User: The target is a fimbrial biogenesis chaperone from Escherichia coli, possibly just one domain of it, and the binder is a nanobody.

Target sequence: MQLAIRSRIKFFFRPAHLKLTPNDAYLKVTWHQEEGRIKAVNPTPYYITYNKIAVDQNKHLTPVEHGGMIPPFSSTVFALKGRTAPASKVSWVIVNDYGGYQQGESVLE

Starting nanobody: QVQLQESGGGLVQPGGSLRLSCAASGSVSSLLFTGWYRQPPGKQREWVATILKDGTLYYADSVKGRFAISRDNAKNTVYLQMNDLKPEDTAVYYCNAKRVWENSWGQGTQVTVSS

Folding the sequences together gives this model.
Amino acid sequence: MQLAIRSRIKFFFRPAHLKLTPNDAYLKVTWHQEEGRIKAVNPTPYYITYNKIAVDQNKHLTPVEHGGMIPPFSSTVFALKGRTAPASKVSWVIVNDYGGYQQGESVLE
Amino acid sequence: QVQLQESGGGLVQPGGSLRLSCAASGSVSSLLFTGWYRQPPGKQREWVATILKDGTLYYADSVKGRFAISRDNAKNTVYLQMNDLKPEDTAVYYCNAKRVWENSWGQGTQVTVSS
């Protein structure tokens, strides 16, 4: 689709040669918990968008109140929808560069 | 807290080289990543390069192949080797270090590339 919308925004996210591949950026995110919330740290030059995030305690999921985006080289705090004991995993669904969904899990520190 | 001190800036001719240093002190064992940013005259601060705790490196397109970021853990220092310098590389260069709950900036060091 070759519309006039290949403006500065589209050019930024649609290079002919991707130099930092976003497919594995989600694996670089580190996850940290404190009471009632978790923090995700994005050490990559990519925006990372989460459709769903939940803390996983032995197959019991406690979701965050709202998903969201982590800008490059920054962090985002996500409030949990309930009180949990400390957990060791976070489950997530990201929105990839093509608008599709990809799920995974990470260590929660 | 982490304190950062940049050094190594100066005046250089086009095609020249400089090595910037960012010395970190304080709570450095928990650093997640360290990066270099620059602010050209009259422009917004822009990202240059980042080194992660695991050693992964990232570079902005404008410096890839000319700049190299590295780290000396014994000295708690991150370096930016800048080769083949161009007038558009003229800027104040800032070091930034991130922990989970803290984002620390240095005071900056001036790099001027002038013909």
């Amino acid at each position: 689709m070759q519309l006039a919308i290949r403006s500065r925004i589209k050019f930024f996210f649609r290079p002919a040669h991707l130099k930092l591949t976003p497919n594995d950026a989600y694996l670089k995110v580190t996850w940290h918990q404190e009471e009632g919330r978790i923090k995700a740290v994005n050490p990559t030059p990519y925006y990372i968008t989460y459709n769903k995030i939940a803390v996983d305690q032995n197959k019991h999921l406690t979701p965050v109140e709202h998903g969201g985006m982590i800008p490059p080289f920054s962090s985002t705090v996500f409030a949990l929808k309930g009180r949990t004991a400390p957990a060791s995993k976070v489950s997530w669904v990201i929105v990839n560069d093509y608008g599709g969904y990809q799920q995974g899990e990470s260590v929660l520190e | 807290q982490v304190q950062l001190q940049e050094s190594g800036g100066g005046l250089v001719q086009p095609g020249g080289s400089l090595r910037l240093s960012c010395a970190a002190s304080g709570s450095v064992s928990s650093l997640l990543f360290t990066g270099w940013y620059r602010q050209p005259p009259g422009k917004q601060r822009e990202w240059v390069a980042t080194i992660l705790k695991d050693g992964t490196l990232y570079y902005a397109d404008s410096v890839k192949g000319r700049f190299a970021i590295s780290r000396d853990n014994a000295k708690n220092t991150v370096y930016l080797q800048m080769n083949d310098l161009k007038p558009e590389d003229t800027a104040v260069y800032y070091c930034n270090a991130k922990r989970v709950w803290e984002n620390s900036w240095g005071q900056g060091t001036q790099v001027t590339v002038s013909s």

Where is the site?

Model: It spans the target's strand residues T30, H32, E34, K39, V41, N42 and F73 to S75, along with K28 in a helix and K19 and P43 to Y46 in loops. Numbering runs sequentially along each chain, without an antibody scheme. All structures and outcomes here are computed predictions, unverified by measurement.

User: Every swap is in the nanobody, and each candidate is compared with the parent, the best design so far. W101 in CDR3 rests against the target's E34 and K39. What does W101F do to the interaction?

Model: It is predicted to tighten it, and this candidate becomes the parent. Phenylalanine keeps both contacts. The binder's L52 and T56 now lean on the target's K28, while its F33 leaves the target's V41. The smaller ring may let the nanobody settle more comfortably.

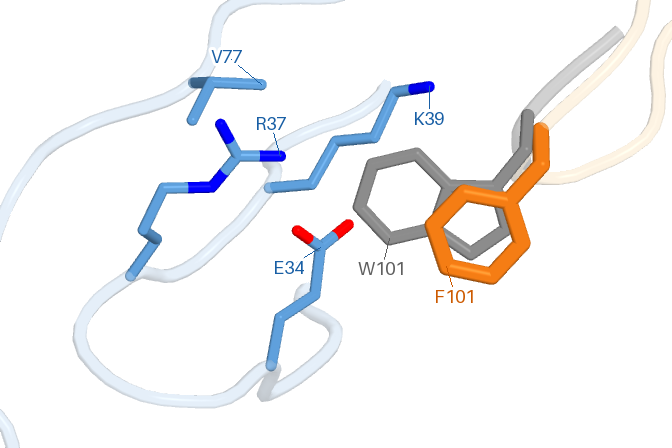
W101F beside the target's E34 and K39, with the old side chain gray, the new one orange and target residues blue. Throughout, dashed lines are the polar contacts of just the one model drawn; the text counts only contacts that most of the models share.

User: K98 in CDR3 touches the target's V41. Is K98R a stronger or weaker binder than the parent?

Model: Stronger, in the prediction, so it is carried forward. The pose shifts, and arginine hydrogen-bonds to the backbone of the target's F73. Its longer reach and multiple donors probably make that bond accessible.

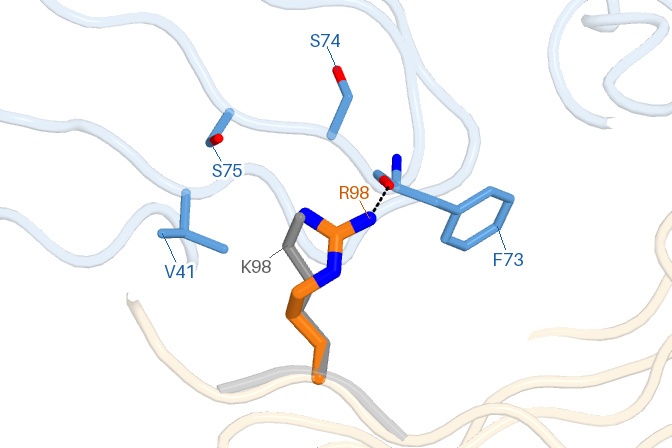
K98R near the target's V41 and F73, with the old binder laid onto the new pose.

User: Y58 in CDR2 lies against the target's T44 and P45. Would you expect Y58Q to help engagement?

Model: No, it should hinder it badly. Glutamine touches the target's L20 and hydrogen-bonds to its P43 backbone, but the pose shifts. The binder's T50 loses the target's F73, and its D61 loses a salt bridge to K19. One new bond apparently cannot replace a broad ring against proline.

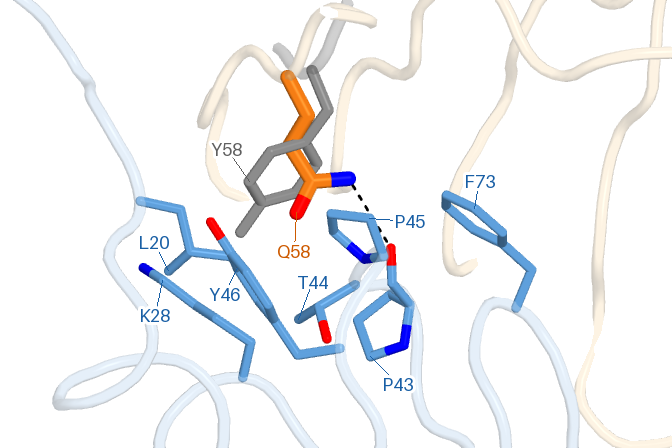
Y58Q with the target's L20, P43, T44 and P45.

User: F33 in CDR1 contacts the target's P43 and F73. What does F33Q do?

Model: The predicted interaction loosens greatly. In a shifted pose, glutamine touches P43 and hydrogen-bonds to its backbone, but loses F73. This nonpolar patch probably suits an aromatic ring better than an amide.

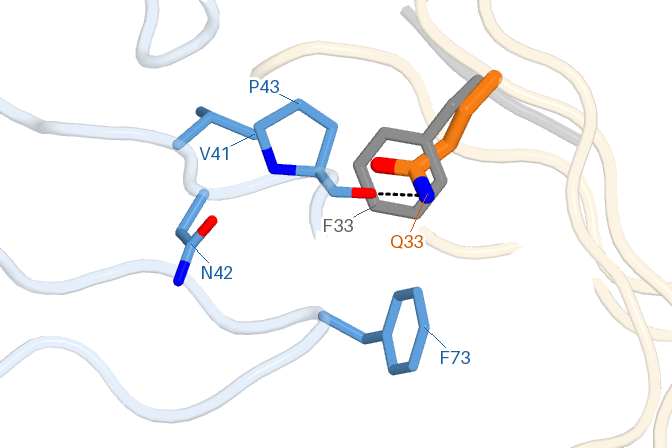
F33Q beside the target's P43 and F73.

User: T56 in CDR2 touches and hydrogen-bonds to the target's K28. V100 in CDR3 meets the target's H32, and its backbone bonds to K39. Is T56R with V100K stronger or weaker?

Model: Much weaker, as modelled, with no reliable placement on the target. Both swaps put positive charge near target lysines, so repulsion is plausible, but their effects cannot be separated.

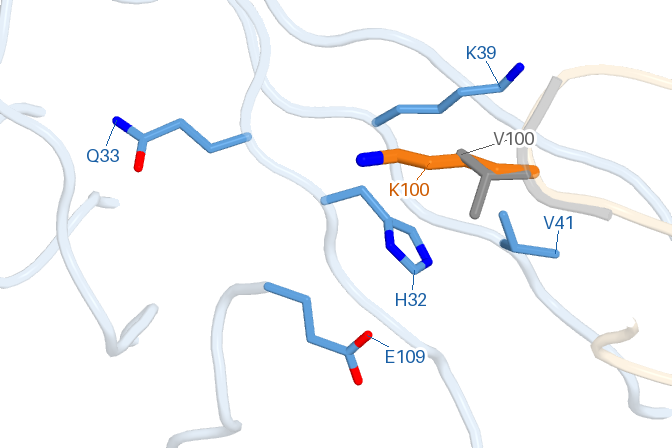
V100K near the target's H32 and K39, with the variant laid onto the earlier design's pose.

User: S104 in CDR3 has no steady contact with the target. Should S104T help?

Model: No, predicted engagement seems unaffected, and the parent stays. Threonine makes no lasting contact either, so its extra methyl probably has little to act on.

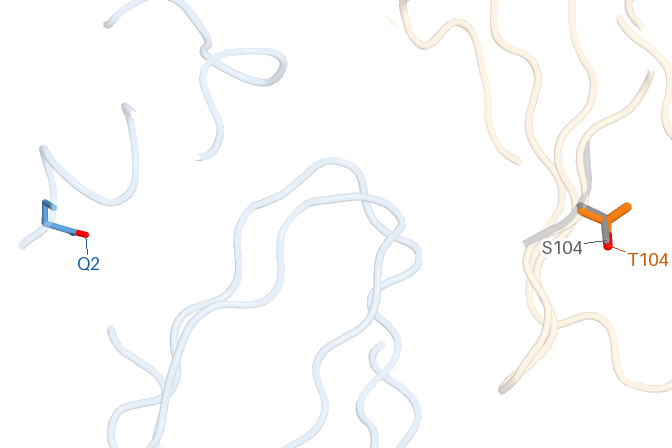
S104T with the target's Q2.

User: Y58 lies against the target's T44 and P45, and R98 bonds to its F73 backbone. What does Y58W with R98H do?

Model: The pair is predicted to loosen the interaction. The pose shifts, and tryptophan covers the target's T44, P45 and Y46, while histidine only grazes F73. Losing the backbone bond may matter, though either swap could be responsible.

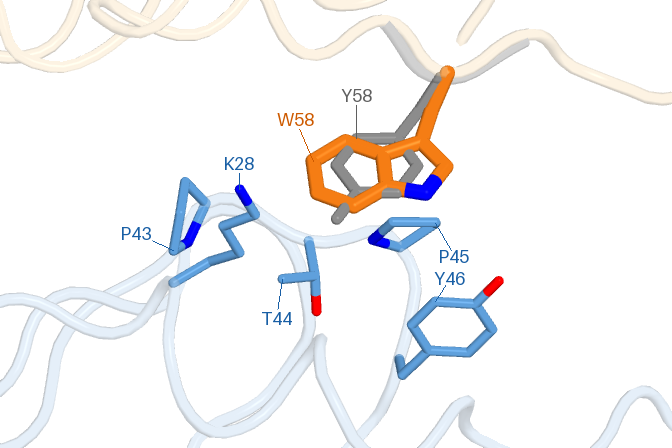
Y58W beside the target's T44, P45 and Y46.

User: Back to T56, bonded to the target's K28, and V100, against its H32 and K39. Is T56Q with V100N stronger or weaker?

Model: Far weaker in the prediction, which settles on no dependable pose. These replacements are neutral, so repulsion cannot explain both pairs tried here. One or both positions may need the compact, branched shape of threonine and valine.

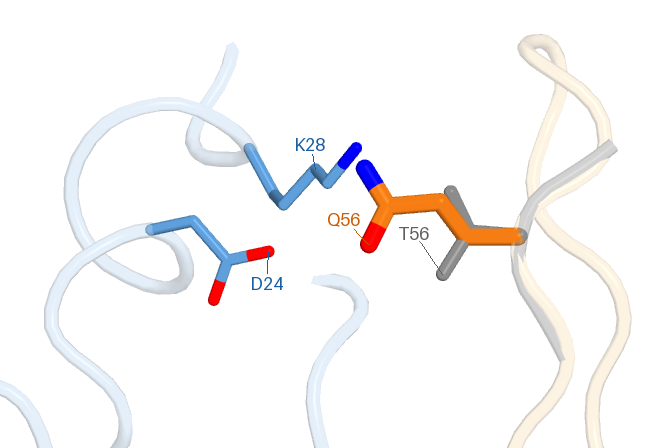
T56Q near the target's D24 and K28, with the variant laid onto the earlier design's pose.

User: F101 rests against the target's E34 and K39. Would you expect F101L to help?

Model: No, engagement should be about the same, so the parent keeps F101. Leucine merely brushes K39, which suggests that the ring's contacts contribute little.

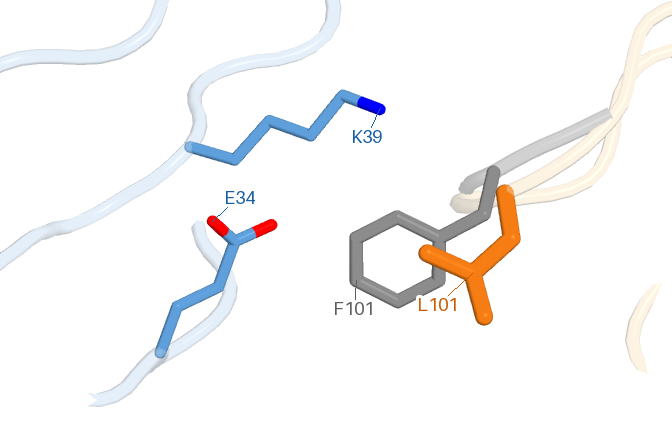
F101L beside the target's E34 and K39.

User: V100 touches the target's H32 and bonds through its backbone to K39. What does V100Q alone do?

Model: It loosens the modelled interaction. Both contacts survive, so they don't explain the loss. Valine may fit H32 more snugly or hold the backbone in a better shape.

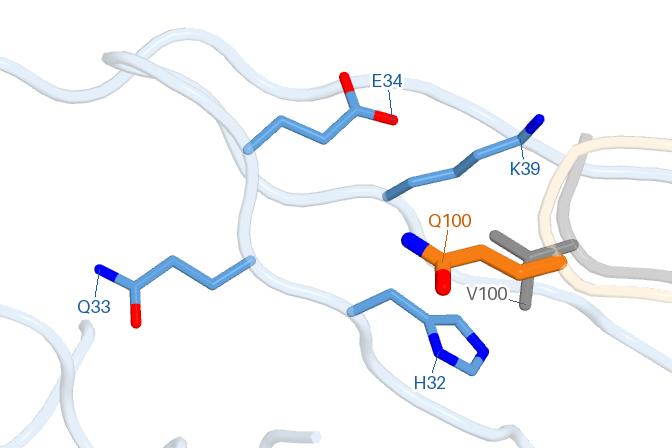
V100Q with the target's H32 and K39.

User: L52 in CDR2 touches the target's K28 and P43, and R98 bonds to its F73 backbone. Is L52G with R98L stronger or weaker?

Model: Weaker, by prediction, and it adopts a different pose. Glycine has no steady contact, while leucine at 98 lies against the target's V41, F73 and S74. That nonpolar contact seems not to repay the combined loss of L52's side chain and arginine's bond.

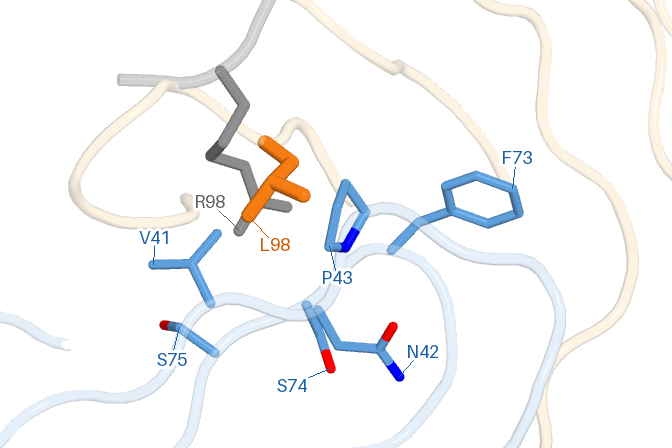
R98L among the target's V41, F73 and S74.

User: With L52 against the target's K28 and P43, and Y58 against its T44 and P45, should L52R with Y58F help?

Model: No, it should hinder engagement severely, and no convincing pose emerges. Arginine might be repelled by the target's K28, but this candidate alone cannot separate that from losing tyrosine's hydroxyl.

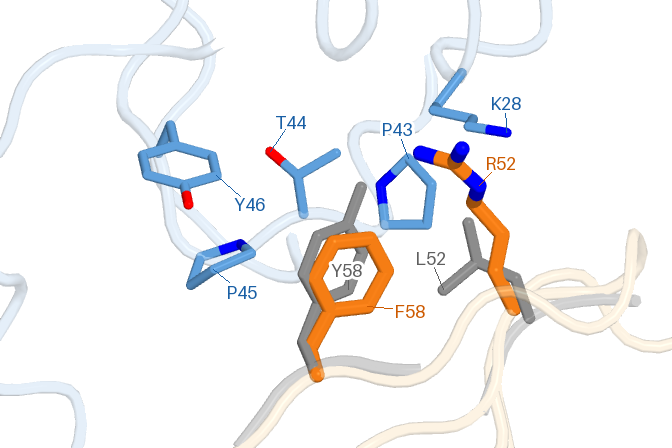
L52R and Y58F near the target's K28, P43, T44 and P45, with the variant laid onto the earlier design's pose.

User: Then what does Y58F do by itself, at that spot beside the target's T44 and P45?

Model: It loosens the predicted interaction. Phenylalanine touches the same residues, so the contacts leave the hydroxyl's value unexplained. The loss is smaller than for the pair, suggesting that L52R adds harm of its own.

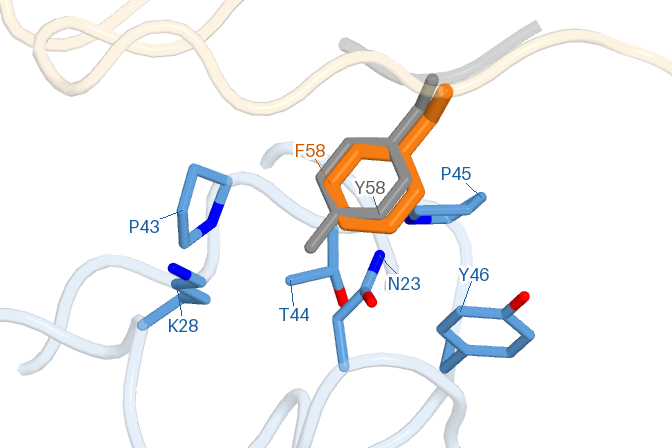
Y58F beside the target's T44 and P45.

User: The binder's V28 in CDR1 and R99 in CDR3 have no steady target contacts. Is V28I with R99G stronger or weaker?

Model: Stronger, as computed, and it becomes the parent. Neither new residue makes steady contact, the pose shifts, and the binder's F101 leaves the target's E34 and K39. The contacts don't explain the gain. A change in loop shape or charge might, but neither swap can be credited alone.

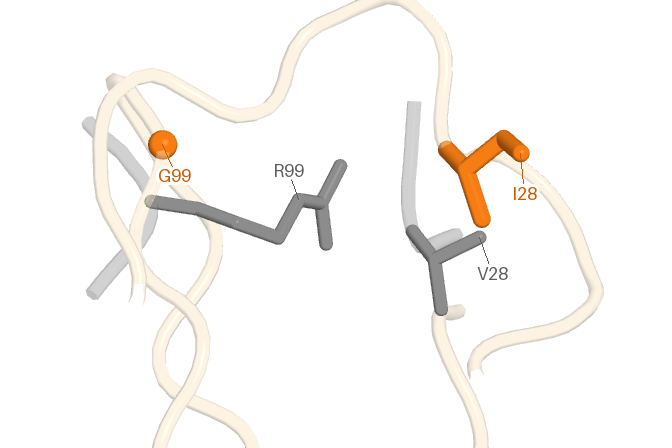
V28I and R99G, with no target residue close enough to be drawn.

User: The binder's I28 has no steady contact, and R98 still bonds to the target's F73 backbone. Would you expect I28V with R98G to help?

Model: No, it should hinder engagement. Neither replacement holds a contact, although the binder's N103 takes up a bond to the F73 backbone and its L32 reaches the target's T30. These may be poor substitutes for arginine's bond, but reverting position 28 could also contribute.

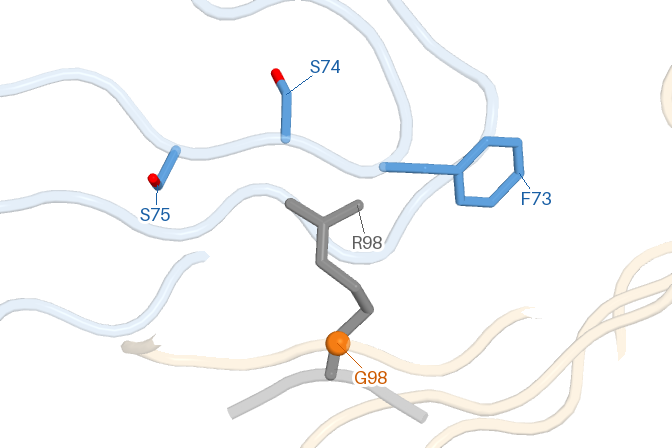
R98G near the target's F73, S74 and S75.

User: T34 in CDR1 makes no lasting target contact. What does T34I do?

Model: Nothing notable; the predicted interaction holds, and the parent stays. Isoleucine makes no steady contact either, which probably explains the indifference.

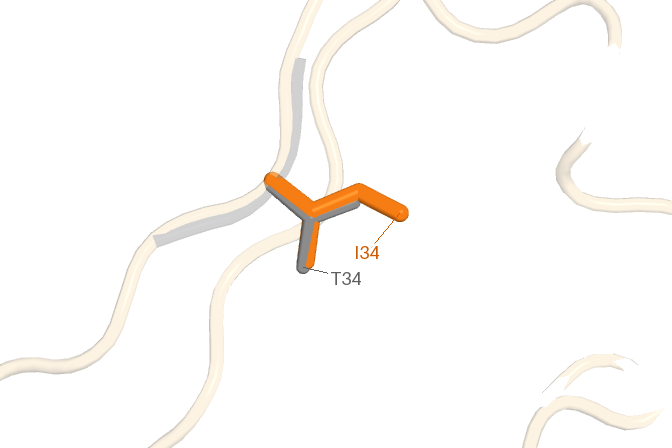
T34I, with no target residue near enough to be drawn.

User: T50 in CDR2 touches the target's F73. Is T50K stronger or weaker?

Model: Much weaker, in the model. Lysine still touches F73, but the pose shifts, and the binder's L52 and T56 no longer lean on the target's K28. A long, charged side chain probably fits poorly in this nonpolar spot and displaces its neighbors.

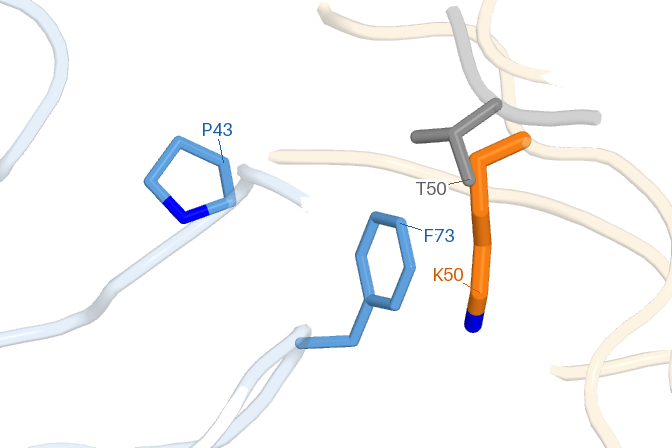
T50K beside the target's P43 and F73.

User: E102 in CDR3 has no steady target contact. Should E102D help?

Model: No, modelled engagement seems unchanged, so the parent keeps E102. Aspartate retains the charge and also lacks a steady partner, so the shortening likely matters little.

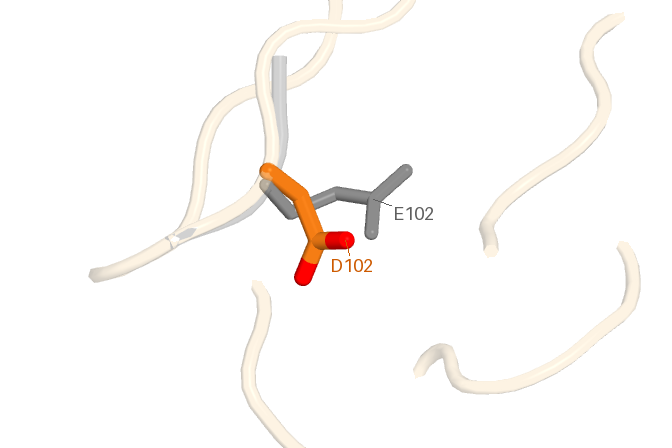
E102D, with no target residue close enough to be drawn.

User: In the current parent, Y58 lies against the target's T44, P45 and Y46. What does Y58W alone do?

Model: It is predicted to loosen the interaction. Tryptophan touches the same residues, so the contacts offer no clear reason. With glutamine and phenylalanine also losing, this spot may suit tyrosine's particular combination of ring size and hydroxyl.

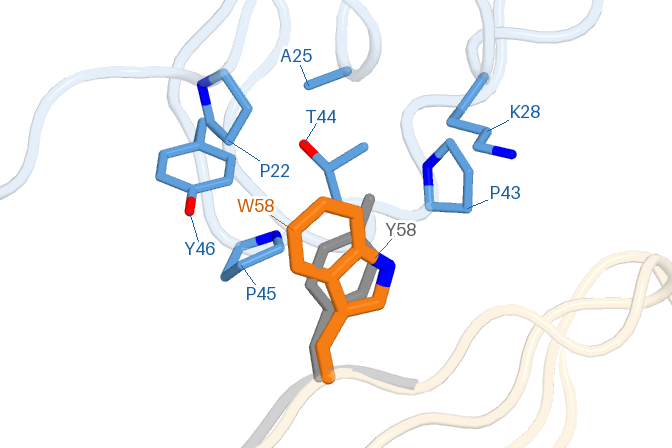
Y58W against the target's T44, P45 and Y46.

User: Which design is best overall?

Model: The one carrying V28I, K98R, R99G and W101F. It is predicted to bind far better than the starting nanobody, with a confidently modelled interface.

Final sequence: QVQLQESGGGLVQPGGSLRLSCAASGSISSLLFTGWYRQPPGKQREWVATILKDGTLYYADSVKGRFAISRDNAKNTVYLQMNDLKPEDTAVYYCNARGVFENSWGQGTQVTVSS

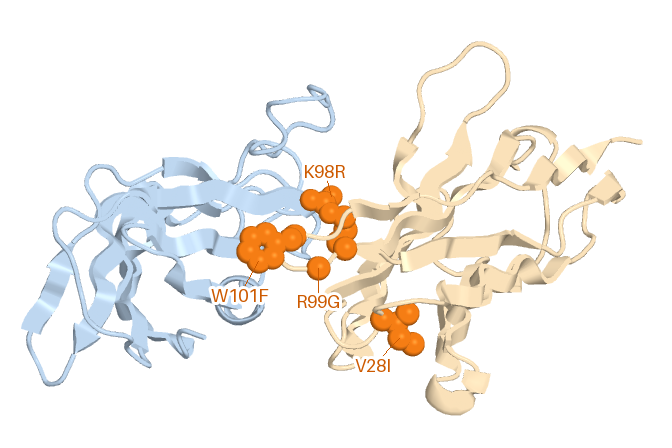
The whole final complex, with the target pale blue, the binder pale orange and the side chains that differ from the start as orange spheres.

User: What does this target want from a binder?

Model: The predictions favor nonpolar cover for the target's P43, P45 and F73. On the binder, that means an aromatic ring at 33, tyrosine specifically at 58, a small residue such as threonine at 50, and probably leucine at 52. They also favor arginine at 98, bonding to the target's F73 backbone, and compact valine at 100, beside its H32 and K39.

The binder's D54 and T56 engage the target's K28, its D61 pairs with K19, its W47 covers P45 and F73, and its L32 meets V41, though none of these is tested alone. The binder's K64 sits near the target's K19, a possible source of repulsion that is also untested.

Phenylalanine is preferred to tryptophan at binder position 101, I28 and G99 are favored as a pair, and positions 34, 102 and 104 tolerate the modest swaps tried. The predictions argue against trading the rings at 33 and 58 for glutamine, placing long positive side chains at 50 or 52, or enlarging 56 and 100 together.